# Designing an antibody against a cold-shock domain

The target is a CSD domain-containing protein, named for the cold-shock domain, a small β-barrel that commonly binds single-stranded nucleic acids. The site spans several strands and their adjoining loops.

Target sequence: MATGVVKWWNSEKGYGFIQVDDGSPDIFVHFSGLQTGQNGLEENQKVEFVVSQGTRGAQAVEVRALD

Starting antibody Fv: VH: EVQLVQSGAEVKKPGESLKISCKGSGYTYTYFNIGWVRQMPGKGLEWMGLIFQYDGGTEYSPSFQGQVTISADKSITTAYLQWSSLKASDTAMYYCARIQPTEEELKISWGQGTLVTVSS VL: DIVMTQTPLSSPVTLGQPASISCRSSQSLRYKENVYYLSWLQQRPGQPPRLLIYEASDRKSGVPDRFSGSGAGTDFTLKISRVEAEDVGVYYCMQDLELNWTFGGGTKVEIK

Predicted structure:
């Protein structure tokens, strides 16, 4: 389980990037990797996630907003 | 700006081994896949497979499984394509490619190509 | 594998006239509503491929307005509204919905 902050999110395309809290490289997040009921992300939103391999690189899945 | 620089042209004989390289530079550090594409003389593009920069895992196109080895050295941002025993039918141009989504647009970077000629 | 079928094989065009290239996939390339993982590549003679259009209709920066992509599901089109001499080359459709990319067979655009 990793945590980070949403760097940017494109709601029309359904993808963005997360800046990872531990200083690891930024990670891609796709709409399909959001937890059920999550329709998108917002810039600077805190999240937790799991890393998986995707067609466009390593990606965050099971992404959940933290408050 | 992302650049992929490939090793130089090769002239080999059947049965010889070969390892060609694709070195990345000029990009923000993020995890990407590096793929390899074959183009036989006068023919179209064929996907060979890729390596995940994240963990070094590989996926091969069915036509190339067992025919080549894809590998990488993350410390120098370099991917490799390797044959243990070349055939004349391996004569082709080989490109590496990298796909990168960004905030503004999708990027696909291509290496300049490595011409491999295998003949007796 | 997702099979990509591209027509025509060759498109000789009078300078300044339109060209249209069709690409059909064996299955839908939809990733989400209105997002299709279909790209168009241009390969000029002696050069590596370069990306022109991504996600069916989005033009890369620096690509002239005369290039446009359209389509949905399994049927996609690249149009060149007014072919110029620099447009000579081979055009490929490509999908990256799956890890195993697949390409159309290519369409050679040339001036007649």
């Amino acid at each position: 389980m990793a945590t980070g902050v949403v760097k940017w999110w494109n709601s029309e395309k359904g993808y963005g990037f997360i800046q990872v809290d531990d200083g690891s490289p930024d990670i891609f997040v796709h709409f399909s990797g959001l937890q059920t009921g999550q329709n998108g992300l917002e810039e600077n939103q805190k999240v937790e996630f799991v890393v998986s391999q995707g067609t466009r690189g390593a990606q965050a899945v099971e992404v959940r907003a933290l408050d | 700006e992302v650049q992929l620089v490939q090793s130089g042209a090769e002239v080999k004989k059947p049965g010889e081994s070969l390892k060609i390289s694709c070195k990345g530079s000029g990009y923000t550090y993020t995890y990407f896949n590096i793929g390899w594409v074959r183009q036989m003389p006068g023919k179209g593009l064929e996907w060979m497979g890729l390596i995940f920069q994240y963990d070094g895992g590989t996926e091969y196109s069915p036509s190339f499984q067992g025919q080549v080895t894809i590998s990488a050295d993350k410390s120098i941002t370099t991917a490799y394509l390797q044959w243990s025993s070349l055939k004349a039918s391996d004569t082709a141009m080989y490109y590496c490619a990298r796909i990168q989504p960004t905030e503004e647009e999708l990027k696909i970077s291509w290496g300049q190509g490595t011409l491999v000629t295998v003949s007796s | 594998d997702i099979v990509m079928t591209q027509t025509p094989l060759s498109s000789p065009v009078t300078l300044g006239q339109p060209a249209s290239i069709s690409c059909r996939s064996s299955q839908s390339l939809r990733y989400k509503e209105n997002v299709y993982y279909l790209s168009w590549l241009q390969q000029r003679p002696g050069q590596p491929p370069r990306l022109l259009i991504y996600e069916a209709s989005d033009r890369k920066s620096g690509v002239p307005d005369r290039f446009s992509g359209s389509g949905a599901g399994t049927d996609f089109t690249l149009k060149i509204s007014r072919v110029e001499a620099e447009d000579v080359g081979v055009y490929y459709c490509m999908q990256d919905l799956e890890l195993n990319w697949t390409f159309g067979g290519g369409t050679k655009v040339e001036i007649k």

Numbering runs sequentially along each chain. The target's strands present aromatic W8, Y15, F17, F28 and H30, while its loops supply E12 and K13, S24 to D26, and G54 to G57. Every structure and binding outcome here comes from computation, not measurement. Each mutant is built on and compared with the baseline, the best design so far.

## The light-chain loops and CDR-H3

Is the light-chain Y31W + V35T mutant going to bind the target worse?

Prediction: Yes, worse. Light-chain W31 keeps the tyrosine's hydrogen bond and packing with target H30 and also reaches S32. However, light-chain V35 rests against target K13, whereas threonine only grazes E12 and K13. Losing that nonpolar contact may be the cost, though neither edit is tested alone.

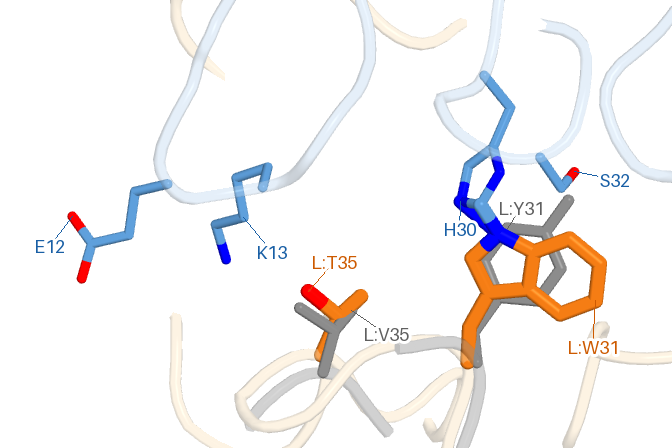
Light-chain Y31W + V35T near target E12, K13, H30 and S32, with old side chains gray, new ones orange and target residues blue. Here and below, any dashes link polar atoms that lie close in one sampled model; the text follows the consensus of the predictions, so the two can differ.

What would you expect from heavy-chain T102F + light-chain L97E?

Prediction: Weaker binding, likely. Heavy-chain T102 brushes target W8 and Y15, and phenylalanine finds no lasting contact. Light-chain 97 stays at the fringe of target T55. Any harm may be indirect, since heavy-chain E103 loses its packing with target W8, as does light-chain Y37 with target R56.

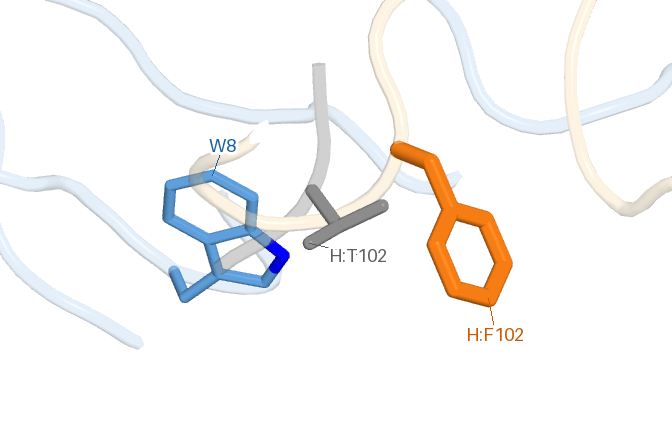
Heavy-chain T102F near target W8.

Your budget covers only mutants that improve binding. Does light-chain Y37L qualify?

Prediction: It qualifies; modelled binding goes up. The tyrosine lies against target R56, which the smaller leucine hardly reaches, and heavy-chain L106 also loses its packing there. These contacts do not explain the gain. This mutant becomes the baseline.

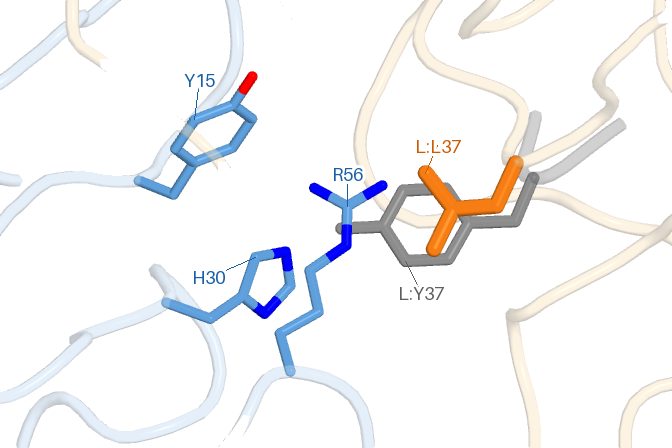
Light-chain Y37L near target Y15, H30 and R56.

Claim: heavy-chain P101L binds better than the baseline. Agree or disagree?

Prediction: Disagree; it is expected to bind worse. This CDR-H3 proline nestles against target Y15, F17, F28 and R56. Leucine keeps the last two and adds a backbone hydrogen bond with R56, but gives up two aromatic rings. Heavy-chain Y29 and N33 also lose hydrogen bonds, suggesting that the change disturbs CDR-H1.

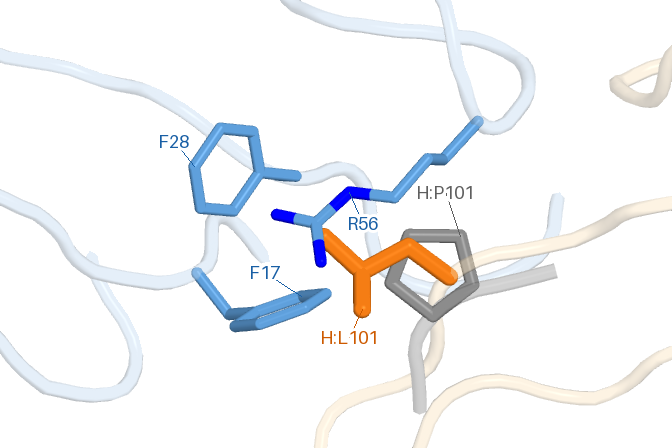
Heavy-chain P101L near target F17, F28 and R56, with the old binder laid onto the new pose.

Does light-chain V35R + D96T + L97N raise binding?

Prediction: No, it lowers it sharply. The mutant has no reliable pose, so its contacts are unknown. In the baseline, light-chain D96 forms a salt bridge with target R56, light-chain V35 meets target K13, and light-chain L97 skims target T55. Removing an acid and adding a base plausibly suits this positive patch poorly.

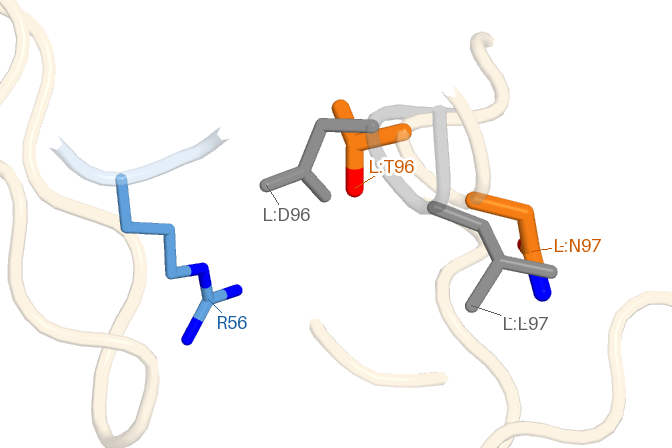
Light-chain D96T + L97N near target R56, with the mutant laid onto the earlier design's pose.

## The aromatic face and its flanking loops

How does heavy-chain F32Y + P101N + E103V affect the bound state?

Prediction: It is strongly destabilised. Heavy-chain N101 lacks proline's contacts with target Y15 and F17, although heavy-chain V103 reaches both and retains target W8. Heavy-chain 32 remains marginal, near target G57. The light chain also loses packing with target K13 and F31, so the damage may be spread out, and no single edit can be blamed.

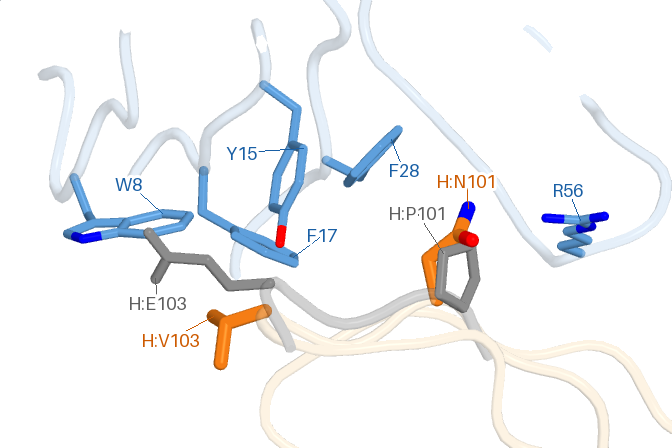
Heavy-chain P101N + E103V near target W8, Y15, F17, F28 and R56, with the old binder laid onto the new pose.

Will heavy-chain Y29N bind the target worse?

Prediction: Yes, worse. This CDR-H1 position trades a backbone hydrogen bond with target D26 for packing against P25. Heavy-chain Y31 gains hydrogen bonds, but heavy-chain T30 and P101 both leave target F17, which may outweigh them.

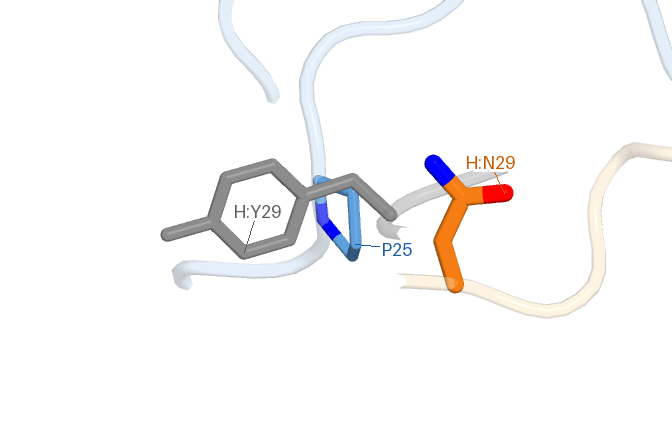
Heavy-chain Y29N near target P25, with the old binder laid onto the new pose.

What would you expect from heavy-chain P101L + light-chain K32S + light-chain W101Y?

Prediction: Stronger binding, probably. In CDR-L1, serine replaces lysine's packing against target G14 and F31 with hydrogen bonds to target H30 and the K13 backbone. In CDR-L3, tryptophan has no stable contact, whereas tyrosine lies against target T55 and hydrogen-bonds to its backbone. Heavy-chain L101 again trades target Y15 and F17 for a backbone bond with R56.

Because P101L alone fares worse, the gain presumably depends on one or both light-chain edits, whose hydroxyls suit exposed loop backbone. All three edits enter the baseline.

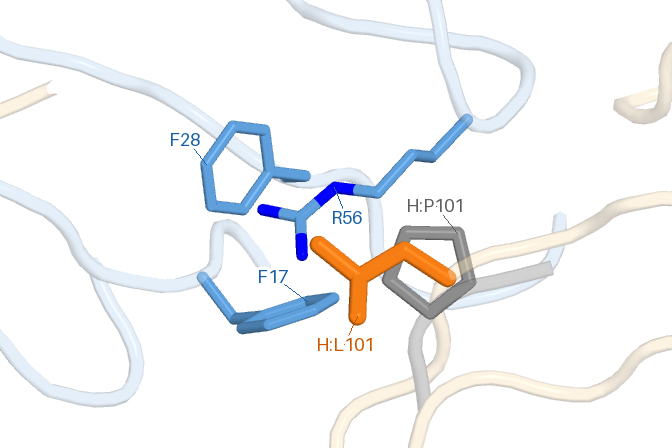
Heavy-chain P101L near target F17, F28 and R56, with the old binder laid onto the new pose.

If only improvements are affordable, does heavy-chain E103W + light-chain E55M qualify?

Prediction: It doesn't; computed binding falls steeply. In this baseline, heavy-chain E103 forms a salt bridge with target K7 and a hydrogen bond to W8. Light-chain E55 does likewise with target R56 and Y15. Tryptophan retains only packing with target K7 and F17, and methionine scarcely meets its old partners. Losing both charge pairs is the likely cause.

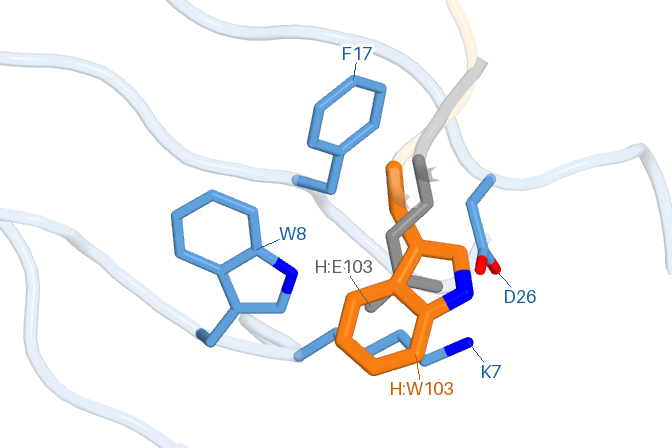
Heavy-chain E103W near target K7, W8, F17 and D26.

## CDR-H1 and CDR-H2 beside the target's R56 loop

Claim: heavy-chain N33Q improves on the baseline. Agree or disagree?

Prediction: Disagree; it is modelled to bind worse. This CDR-H1 asparagine hydrogen-bonds to target Q53 and the backbone of G54 and T55. Glutamine keeps only the G54 bond and leans on target G57. Its extra methylene probably puts the amide out of register with the loop.

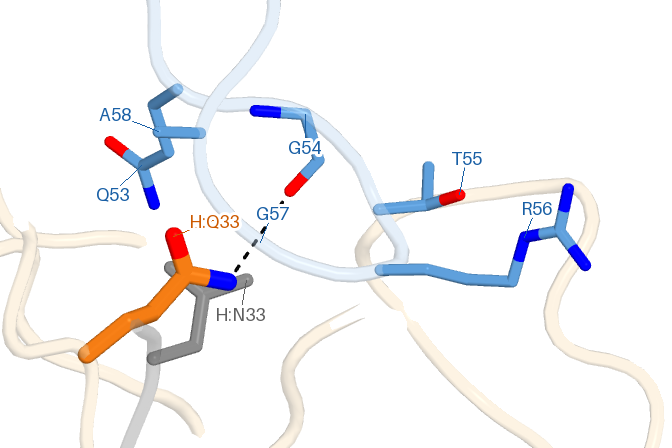
Heavy-chain N33Q near target Q53 through A58.

Does heavy-chain Y31L + heavy-chain I99Q + light-chain E33Y raise binding?

Prediction: No, it lowers it greatly. Heavy-chain Y31 spans target S24, P25, I27, V51 and A58, with a backbone hydrogen bond to A58. Leucine retains only the A58 packing. Heavy-chain 99 still meets target R56, and light-chain 33 goes from no regular contact to grazing target E12 and K13. The pose shifts, perhaps for want of the broad ring, though the edits are not separated.

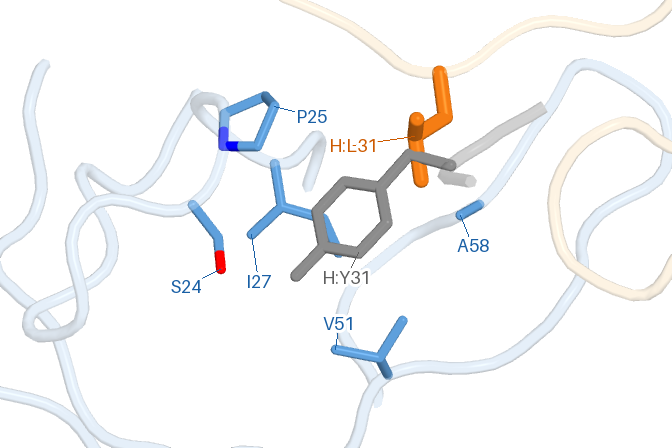
Heavy-chain Y31L near target S24, P25, I27, V51 and A58.

How would you characterise the impact of heavy-chain L50S on the bound state?

Prediction: It is essentially unaltered. This CDR-H2 leucine only brushes target Q53 and T55, and serine still brushes Q53, so there seems little to lose. The baseline keeps leucine.

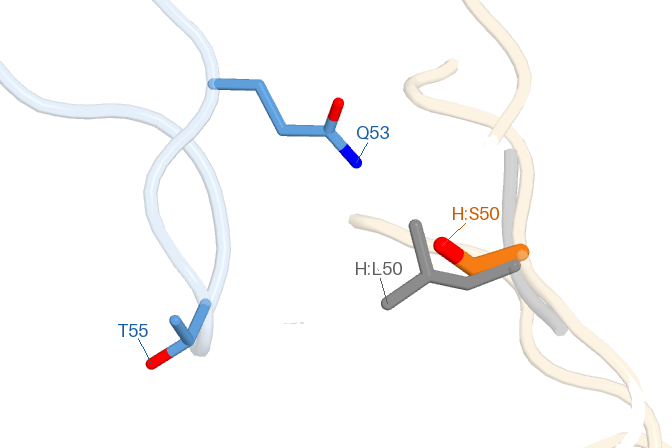
Heavy-chain L50S near target Q53 and T55.

## The centre of the site and its rim

Is heavy-chain Y29N + L101V going to bind worse?

Prediction: No, better. Heavy-chain N29 keeps target P25 but releases S24. Heavy-chain V101 preserves leucine's packing with target F28 and R56 and its backbone bond with R56. Elsewhere, light-chain E55 gains a salt bridge with target K13, and heavy-chain Y31 bonds to the target's P25 backbone while losing some packing.

Valine's compactness may let the interface settle. Y29N fares worse alone, but on a different baseline, so the credit cannot be divided. Both edits are carried forward.

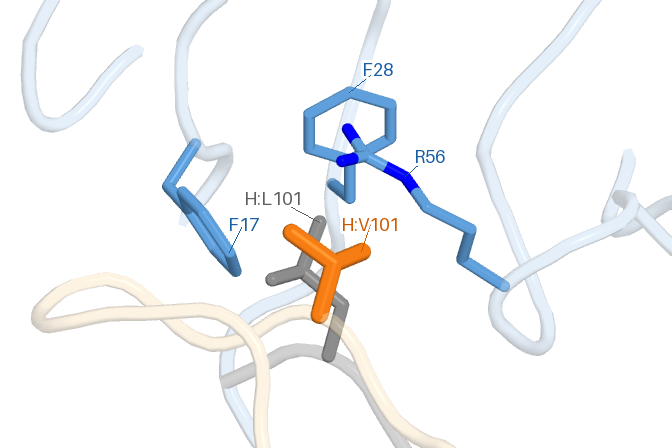
Heavy-chain L101V near target F17, F28 and R56.

What would you expect from heavy-chain N33Q + light-chain E55F + light-chain D96R?

Prediction: Much weaker binding, likely. No trustworthy pose emerges, so only the old contacts offer clues. Heavy-chain N33 bonds to the target's G54 and T55 backbone, light-chain E55 pairs with target K13 and R56, and light-chain D96 contacts target T55 and R56. Removing both acids and placing arginine beside arginine probably turns attraction into repulsion.

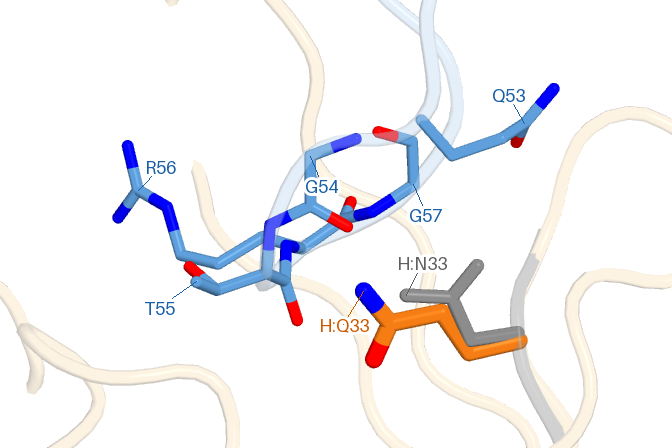
Heavy-chain N33Q near target Q53 through G57, with the mutant laid onto the earlier design's pose.

Does heavy-chain F52H + E103R earn a place in a budget reserved for improvements?

Prediction: It doesn't; expected binding goes down. Histidine meets target Q53 as phenylalanine does. Arginine keeps target F17 but loses glutamate's hydrogen bond to W8 and salt bridge with K7, setting a positive charge beside that lysine. The reversal is the likelier cause, though it is not isolated.

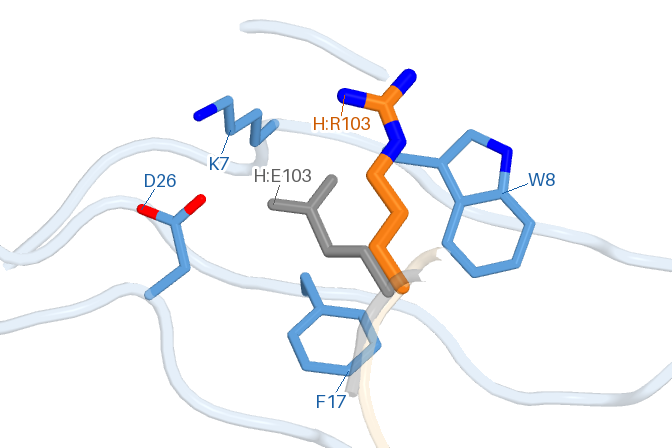
Heavy-chain E103R near target K7, W8, F17 and D26.

## The whole interface

The best design carries heavy-chain Y29N + P101V and light-chain K32S + Y37L + W101Y. It is predicted to bind far better than the start, with a confidently modelled interface.

Final sequence: VH: EVQLVQSGAEVKKPGESLKISCKGSGYTNTYFNIGWVRQMPGKGLEWMGLIFQYDGGTEYSPSFQGQVTISADKSITTAYLQWSSLKASDTAMYYCARIQVTEEELKISWGQGTLVTVSS VL: DIVMTQTPLSSPVTLGQPASISCRSSQSLRYSENVYLLSWLQQRPGQPPRLLIYEASDRKSGVPDRFSGSGAGTDFTLKISRVEAEDVGVYYCMQDLELNYTFGGGTKVEIK

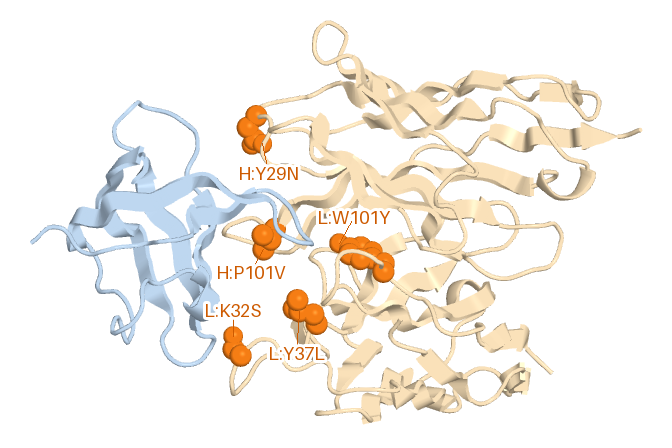
The final complex, with the target pale blue, the binder pale orange and side chains that differ from the start as orange spheres.

The predictions favor acids facing the target's positive residues: light-chain E55 and D96 around target K13 and R56, and heavy-chain E103 beside target K7. Every mutant replacing one of these fares worse, although always alongside other edits.

They also favor a broad aromatic at heavy-chain 31, covering target P25, I27 and A58, and a compact nonpolar residue at heavy-chain 101, against target F28 and R56. Exposed target backbone appears to suit asparagine at heavy-chain 33, serine at light-chain 32 and tyrosine at light-chain 101. Leucine is preferred to tyrosine at light-chain 37, for unclear reasons.

On these predictions, avoid adding positive charge near target K7, K13 or R56, lengthening heavy-chain N33, or removing the ring from heavy-chain Y31.